# Designing a minibinder for an MD-2-related lipid-recognition protein

The target is an MD-2-related lipid-recognition domain-containing protein from Mortierellaceae.

Target sequence: MSFISGQIVPSPNAAGASHIGPNSRIEIHLNDVSLQDAPSTLLAEGIVITGPSSQLSFPIPFCLTYDHHRVEERFSYSISVRVTDLSPTKKDQLTWITTTRCSVLNCGNPKSDINVTVDPIVGDQ

Starting binder: DIIDILRKQGIDVTEEDISDIPEEALENFIFAVKRVPTEDGKIKEKLYALKDGELVERFSRIR

The predicted pose of the binder on its target:
Amino acid sequence: MSFISGQIVPSPNAAGASHIGPNSRIEIHLNDVSLQDAPSTLLAEGIVITGPSSQLSFPIPFCLTYDHHRVEERFSYSISVRVTDLSPTKKDQLTWITTTRCSVLNCGNPKSDINVTVDPIVGDQ
Amino acid sequence: DIIDILRKQGIDVTEEDISDIPEEALENFIFAVKRVPTEDGKIKEKLYALKDGELVERFSRIR
Repeated sequence: MSFISGQIVPSPNAAGASHIGPNSRIEIHLNDVSLQDAPSTLLAEGIVITGPSSQLSFPIPFCLTYDHHRVEERFSYSISVRVTDLSPTKKDQLTWITTTRCSVLNCGNPKSDINVTVDPIVGDQ
Repeated sequence: DIIDILRKQGIDVTEEDISDIPEEALENFIFAVKRVPTEDGKIKEKLYALKDGELVERFSRIR
């Protein structure tokens, strides 16, 4: 087993955001993204859930565990993040996502101290 | 109820998994789940409770 780690940070356009609030689900995926026209393959998943009285301030640290024997040196890997508001009024509304590929592991890409940038979802335009 | 919230998110937690956590402390907890798919089609799953910067493993199972 091996680890990949870093922190989730808000994009420059949302630099005023300080935290992910209560009743949130943060999904962190390590994916094999080598195939253009096929779904990505999940190597590791982290799910973080804040309770009704807790929150997480940016930068939000993460650490995923993955099986390094499943990593092939010629393949491409990335981290994606999605945040969902679980409150009764928002009921599974997406609030943050990664919008740019965060390349990791192979081809000179990092395994640690990775900044994963998330963008806010603006729903009322 | 935190157990119901976790189950709705696909995290199969029993009362035994959190029985040593006082009910008044549960609302301040942050829960983390790590899942690692294995080559044989099973999933290694670990549940952690995070409070005040400390991760405490609550269960580990293969599904």

All structures and binding effects described here are computed predictions, not laboratory measurements.

## 1. P37I

What happens when P37I replaces a proline in the binder's first strand?

The design ranks higher and becomes the incumbent, the best so far and the base for further swaps. I37 keeps proline's contacts with target L43 and R70, adds packing against L42 and R70, and forms a backbone hydrogen bond with L43. Unlike proline, isoleucine has a backbone NH to donate, which probably extends the pairing between binder and target strands.

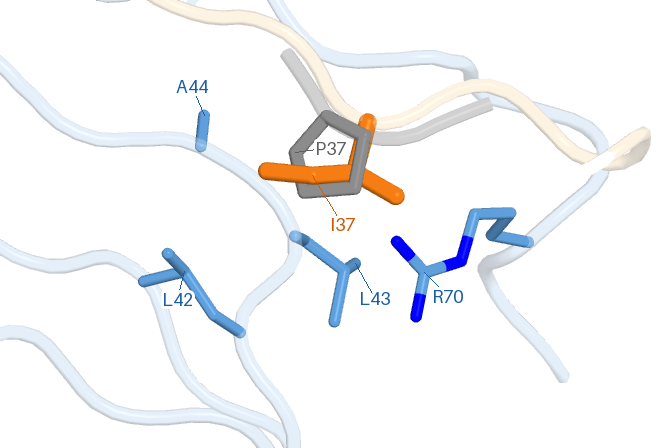
P37I beside target L42, L43, A44 and R70, with the old side chain gray, the new one orange and the target's residues blue. Dashes in these pictures mark polar contacts in a single prediction; the description keeps to bonds found in a majority of the models.

## 2. R35Q and V36A

How does the binder fare with R35Q and V36A in the same strand?

Predicted affinity is far lower, and the binder cannot be placed reliably. In the incumbent, R35 forms a salt bridge with target E45, while V36 rests against target M1, T65 and Y66. Losing the charge, the nonpolar bulk or both could be responsible.

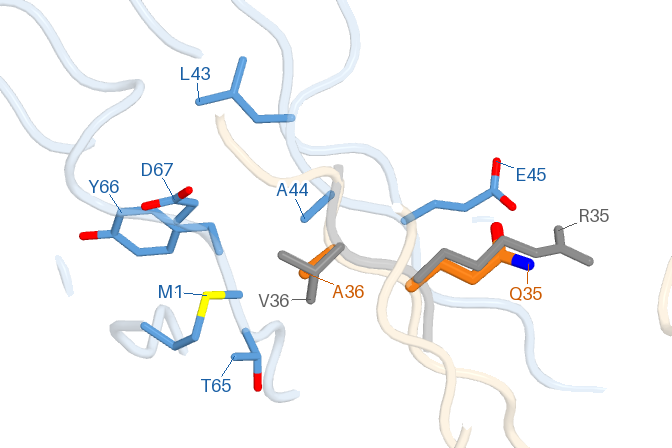
R35Q and V36A near target M1, E45, T65 and Y66.

## 3. Q9N and F29Y

What follows from Q9N in the first helix and F29Y in a loop?

This design ranks higher, and both swaps carry forward. Like glutamine, N9 hydrogen-bonds to target R25 and touches I49 and L86, while Y29 retains the backbone bonds to target G51 and S54. Nearby, binder A32 and V33 gain packing against target V48 and I47, but neither swap can be credited alone.

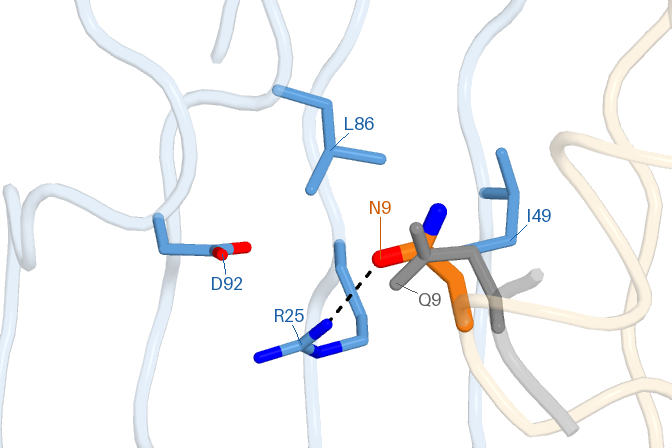
Q9N among target R25, I49, L86 and D92.

## 4. L6E, E27Y and Y29F

Where does a design with L6E, E27Y and Y29F rank?

It ranks far lower, with no dependable model of the complex. Beforehand, binder L6 lies against target I49, and binder E27 against target P52 and S53. Putting a charge on nonpolar I49 is a plausible cost, though the other swaps may contribute.

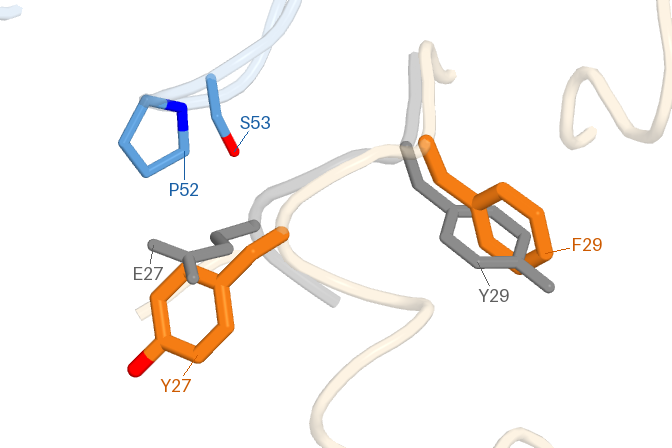
E27Y and Y29F with target P52 and S53.

## 5. T38L

Does T38L, in the first strand, alter predicted affinity?

It stays about level, so the incumbent remains. Threonine only grazes target D67 and R70, whereas leucine reaches target M1. That added nonpolar contact brings no evident advantage.

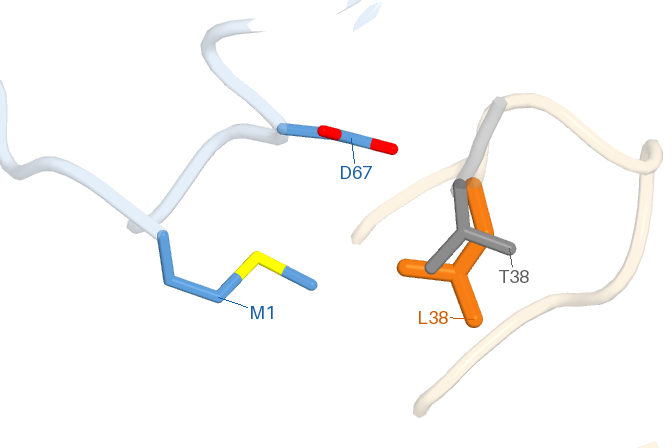
T38L near target M1 and D67.

## 6. A32V

What does A32V do in the first strand?

Predicted affinity is higher, making this the incumbent. Both side chains touch target V48, but valine offers more nonpolar surface and favors strand geometry. These properties may outweigh the packing lost between binder I11 and target I49, and between binder V33 and target I47.

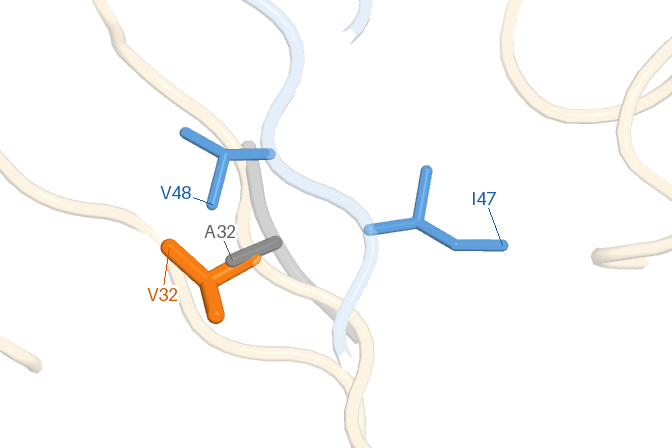
A32V beside target I47 and V48.

## 7. I30F

How does I30F, early in that strand, compare?

The design ranks lower. Isoleucine sits against target T50, S54 and L56; phenylalanine trades S54 for V48, and binder E27 loses contacts with target P52 and S53. The larger ring may disturb the fit along this target loop.

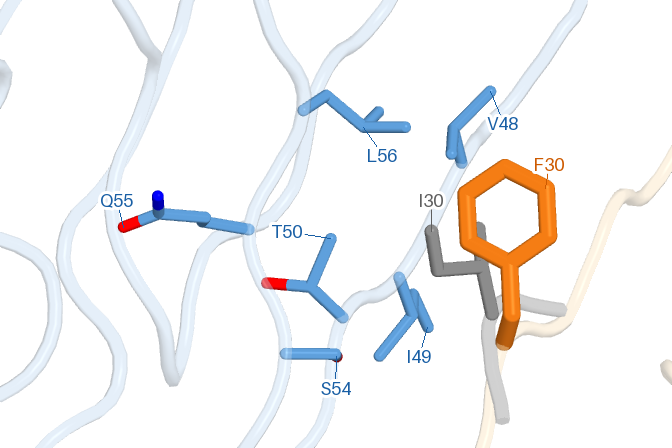
I30F among target V48, T50, S54 and L56.

## 8. V33T and T38N

What is the effect of the strand swaps V33T and T38N?

Together they lower predicted affinity. T33 keeps the backbone bond to target I47, and N38 remains at the fringe of the interface, while binder E39 loses touch with target H69. The contacts at the swapped positions do not explain the drop.

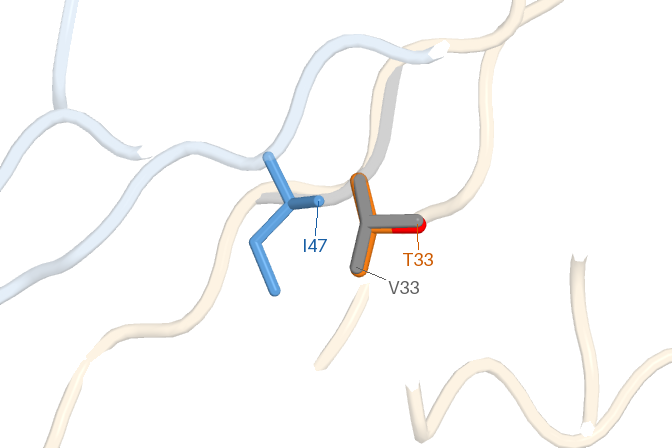
V33T beside target I47.

## 9. I30V and V36L

How do I30V and V36L, both aliphatic exchanges, affect the ranking?

It is essentially unchanged, and neither is kept. V30 holds target T50 and L56 but loses S54, while L36 meets target M1, T65 and Y66 as valine does. These sites seem to tolerate modest size changes, unless opposing effects cancel.

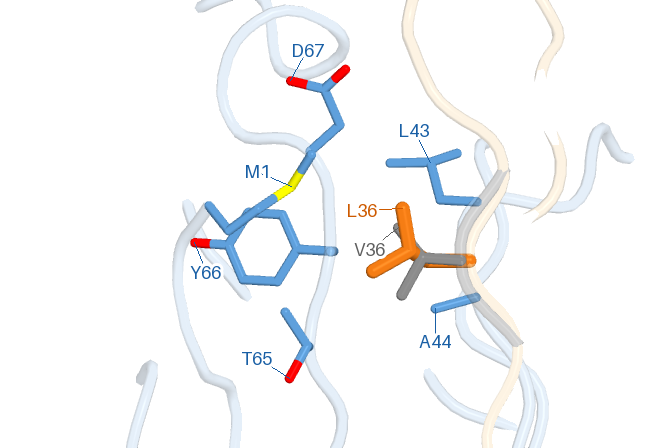
V36L near target M1, T65, Y66 and D67.

## 10. I5V, N9D and I30Y

What results from combining I5V, N9D and I30Y?

The combination ranks lower than the incumbent. V5 gains contact with target I49, and D9 forms a salt bridge with target R25. However, Y30 shifts from target S54 to V48, and binder E27 loses contacts with target S53. The resemblance to I30F suggests that the aromatic ring is again a liability.

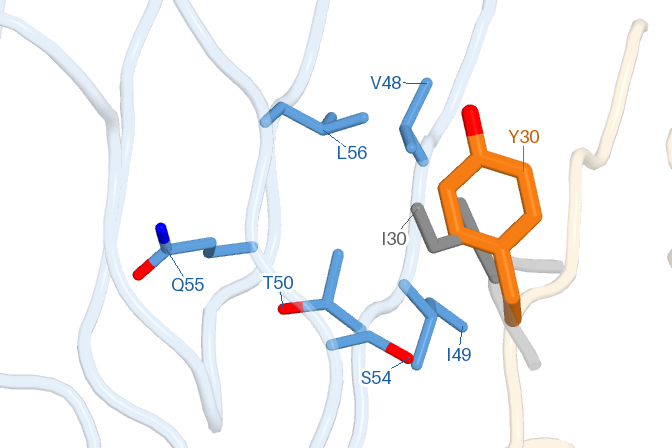
I30Y among target V48, T50, S54 and L56.

## 11. N9F, E27D and E39A

Where do N9F, E27D and E39A leave predicted affinity?

It is lower. F9 touches target R25, I49 and L86 but cannot make asparagine's hydrogen bond to R25. The shorter D27 gives up side-chain contacts with target S53, and A39 no longer reaches target H69. Any of these losses could matter.

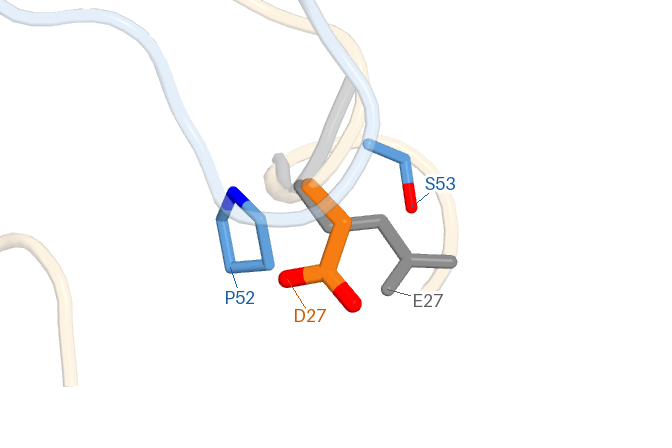
E27D beside target P52 and S53.

## 12. F31S and T38S

How does the first strand respond to F31S and T38S?

The design ranks far lower. S31 preserves the backbone bond to target I49, and S38 stays peripheral, but binder E27 and E39 lose contacts with target S53 and H69. Perhaps the F31 ring supports the binder's own fold, although this pair of swaps cannot establish that.

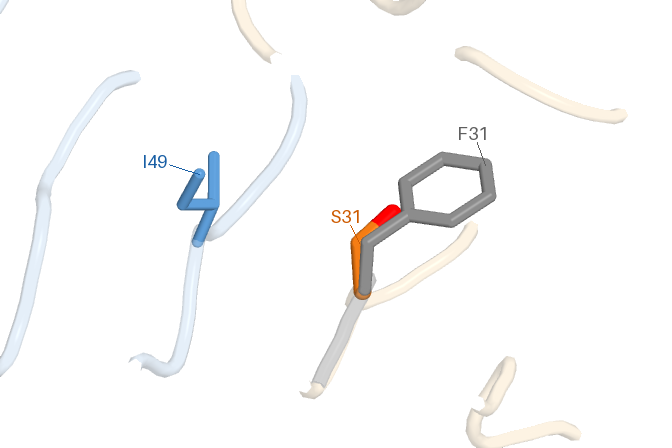
F31S beside target I49.

## 13. Y29F

What does Y29F do on its own?

Predicted affinity is lower, so tyrosine stays. Either residue makes the same backbone bonds to target G51 and S54. The comparison isolates a benefit from tyrosine's hydroxyl, but the target contacts do not reveal why.

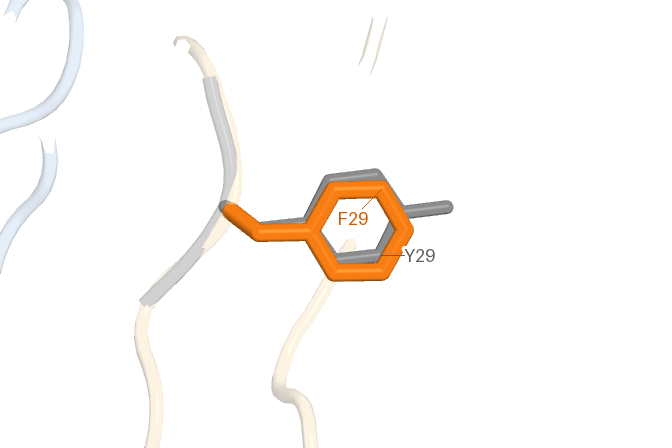
Y29F, with no target residue close enough to draw.

## 14. K34T and T38M

How does a design carrying K34T and T38M compare?

It ranks higher and takes over as incumbent. T34 gives up lysine's hydrogen bond to the backbone of target C63, M38 settles against target M1, and binder V36 gains contact with target D67. Leucine at 38 also reaches M1 without benefit, so methionine's flexibility or threonine's preference for strands may make the difference.

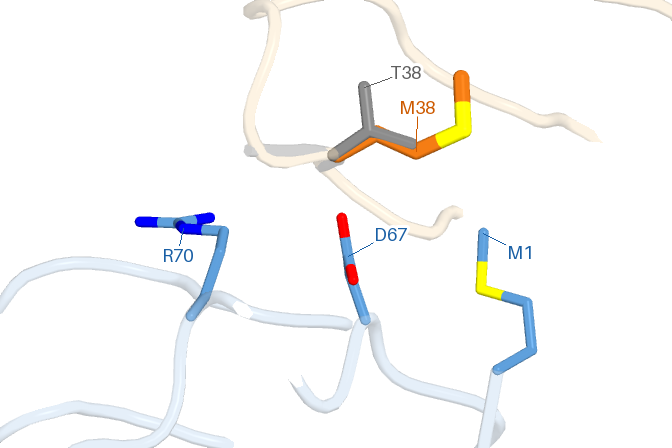
T38M near target M1, D67 and R70.

## 15. N9Q, Y29W and I37A

What comes of N9Q, Y29W and I37A together?

This design ranks lower. Q9 adds contact with target L86 and W29 with target G51, but A37 loses target L42 and R70. Alanine retains the backbone bond to target L43, hinting that side-chain bulk also matters at 37, though the swap is not isolated.

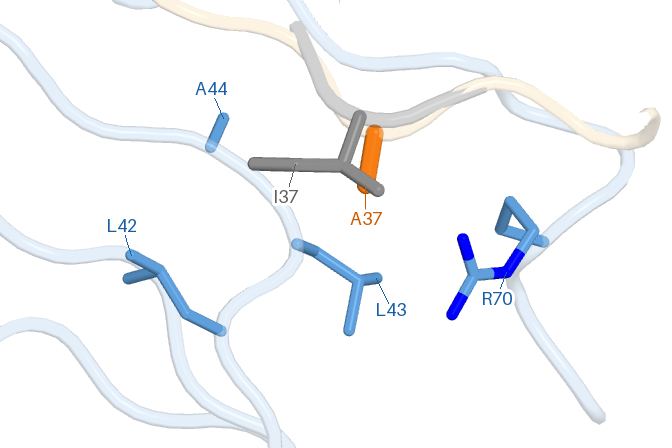
I37A beside target L42, L43, A44 and R70.

## 16. Y29F, I37P and M38T

What if Y29F, I37P and M38T restore the starting residues at those positions?

Predicted affinity is much lower. P37 loses isoleucine's packing and its backbone bond to target L43, T38 only brushes target M1, and F29 keeps the same backbone bonds. The result agrees with the single swaps favoring I37 and Y29.

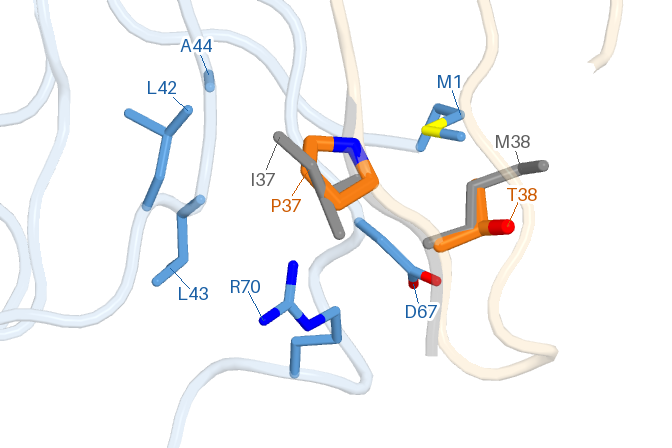
I37P and M38T near target M1, L42, L43 and R70.

## 17. I18L, E27D and E39P

How does the binder rank with I18L, E27D and E39P?

It ranks higher, and all are kept. Loop residue 18 has no lasting target contact before or after, while D27 retains target P52 and the backbone bond to S53. P39 exchanges a backbone bond to target D67 and contact with H69 for packing against D67 and R70. Proline may steady its loop, but the credit cannot be divided.

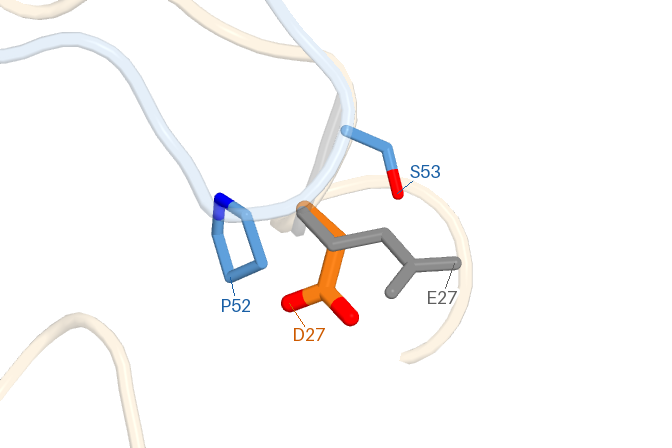
E27D next to target P52 and S53.

## What the target wants

Design 17 is the overall best and ranks far higher than the start, with a confidently predicted interface. It carries Q9N, I18L, E27D, F29Y, A32V, K34T, P37I, T38M and E39P.

Final binder: DIIDILRKNGIDVTEEDLSDIPEEALDNYIFVVTRVIMPDGKIKEKLYALKDGELVERFSRIR

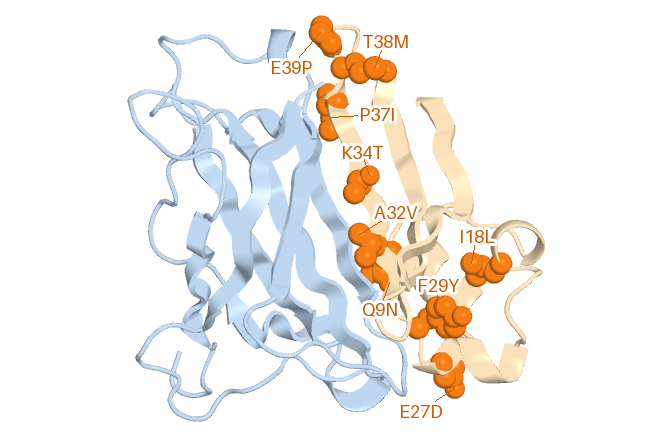
The final complex, with the target pale blue, the binder pale orange and side chains that differ from the start as orange spheres.

The predictions favor a binder strand whose positions 31, 33, 35 and 37 pair through the backbone with target I49, I47, E45 and L43. Aliphatic side chains suit the surrounding surface: binder I30 against target T50 and L56, V32 against V48, V36 against M1, T65 and Y66, and I37 against L42 and L43. Single swaps support Y29, I30, V32 and I37.

Less directly, combined swaps favor a positive residue at 35 facing target E45, a nonpolar one at 6 facing target I49, and a neutral hydrogen-bonding one at 9 facing target R25. The predictions argue against proline at 37 and aromatic rings at 30 and, more tentatively, against shrinking binder F31, V36 or I37.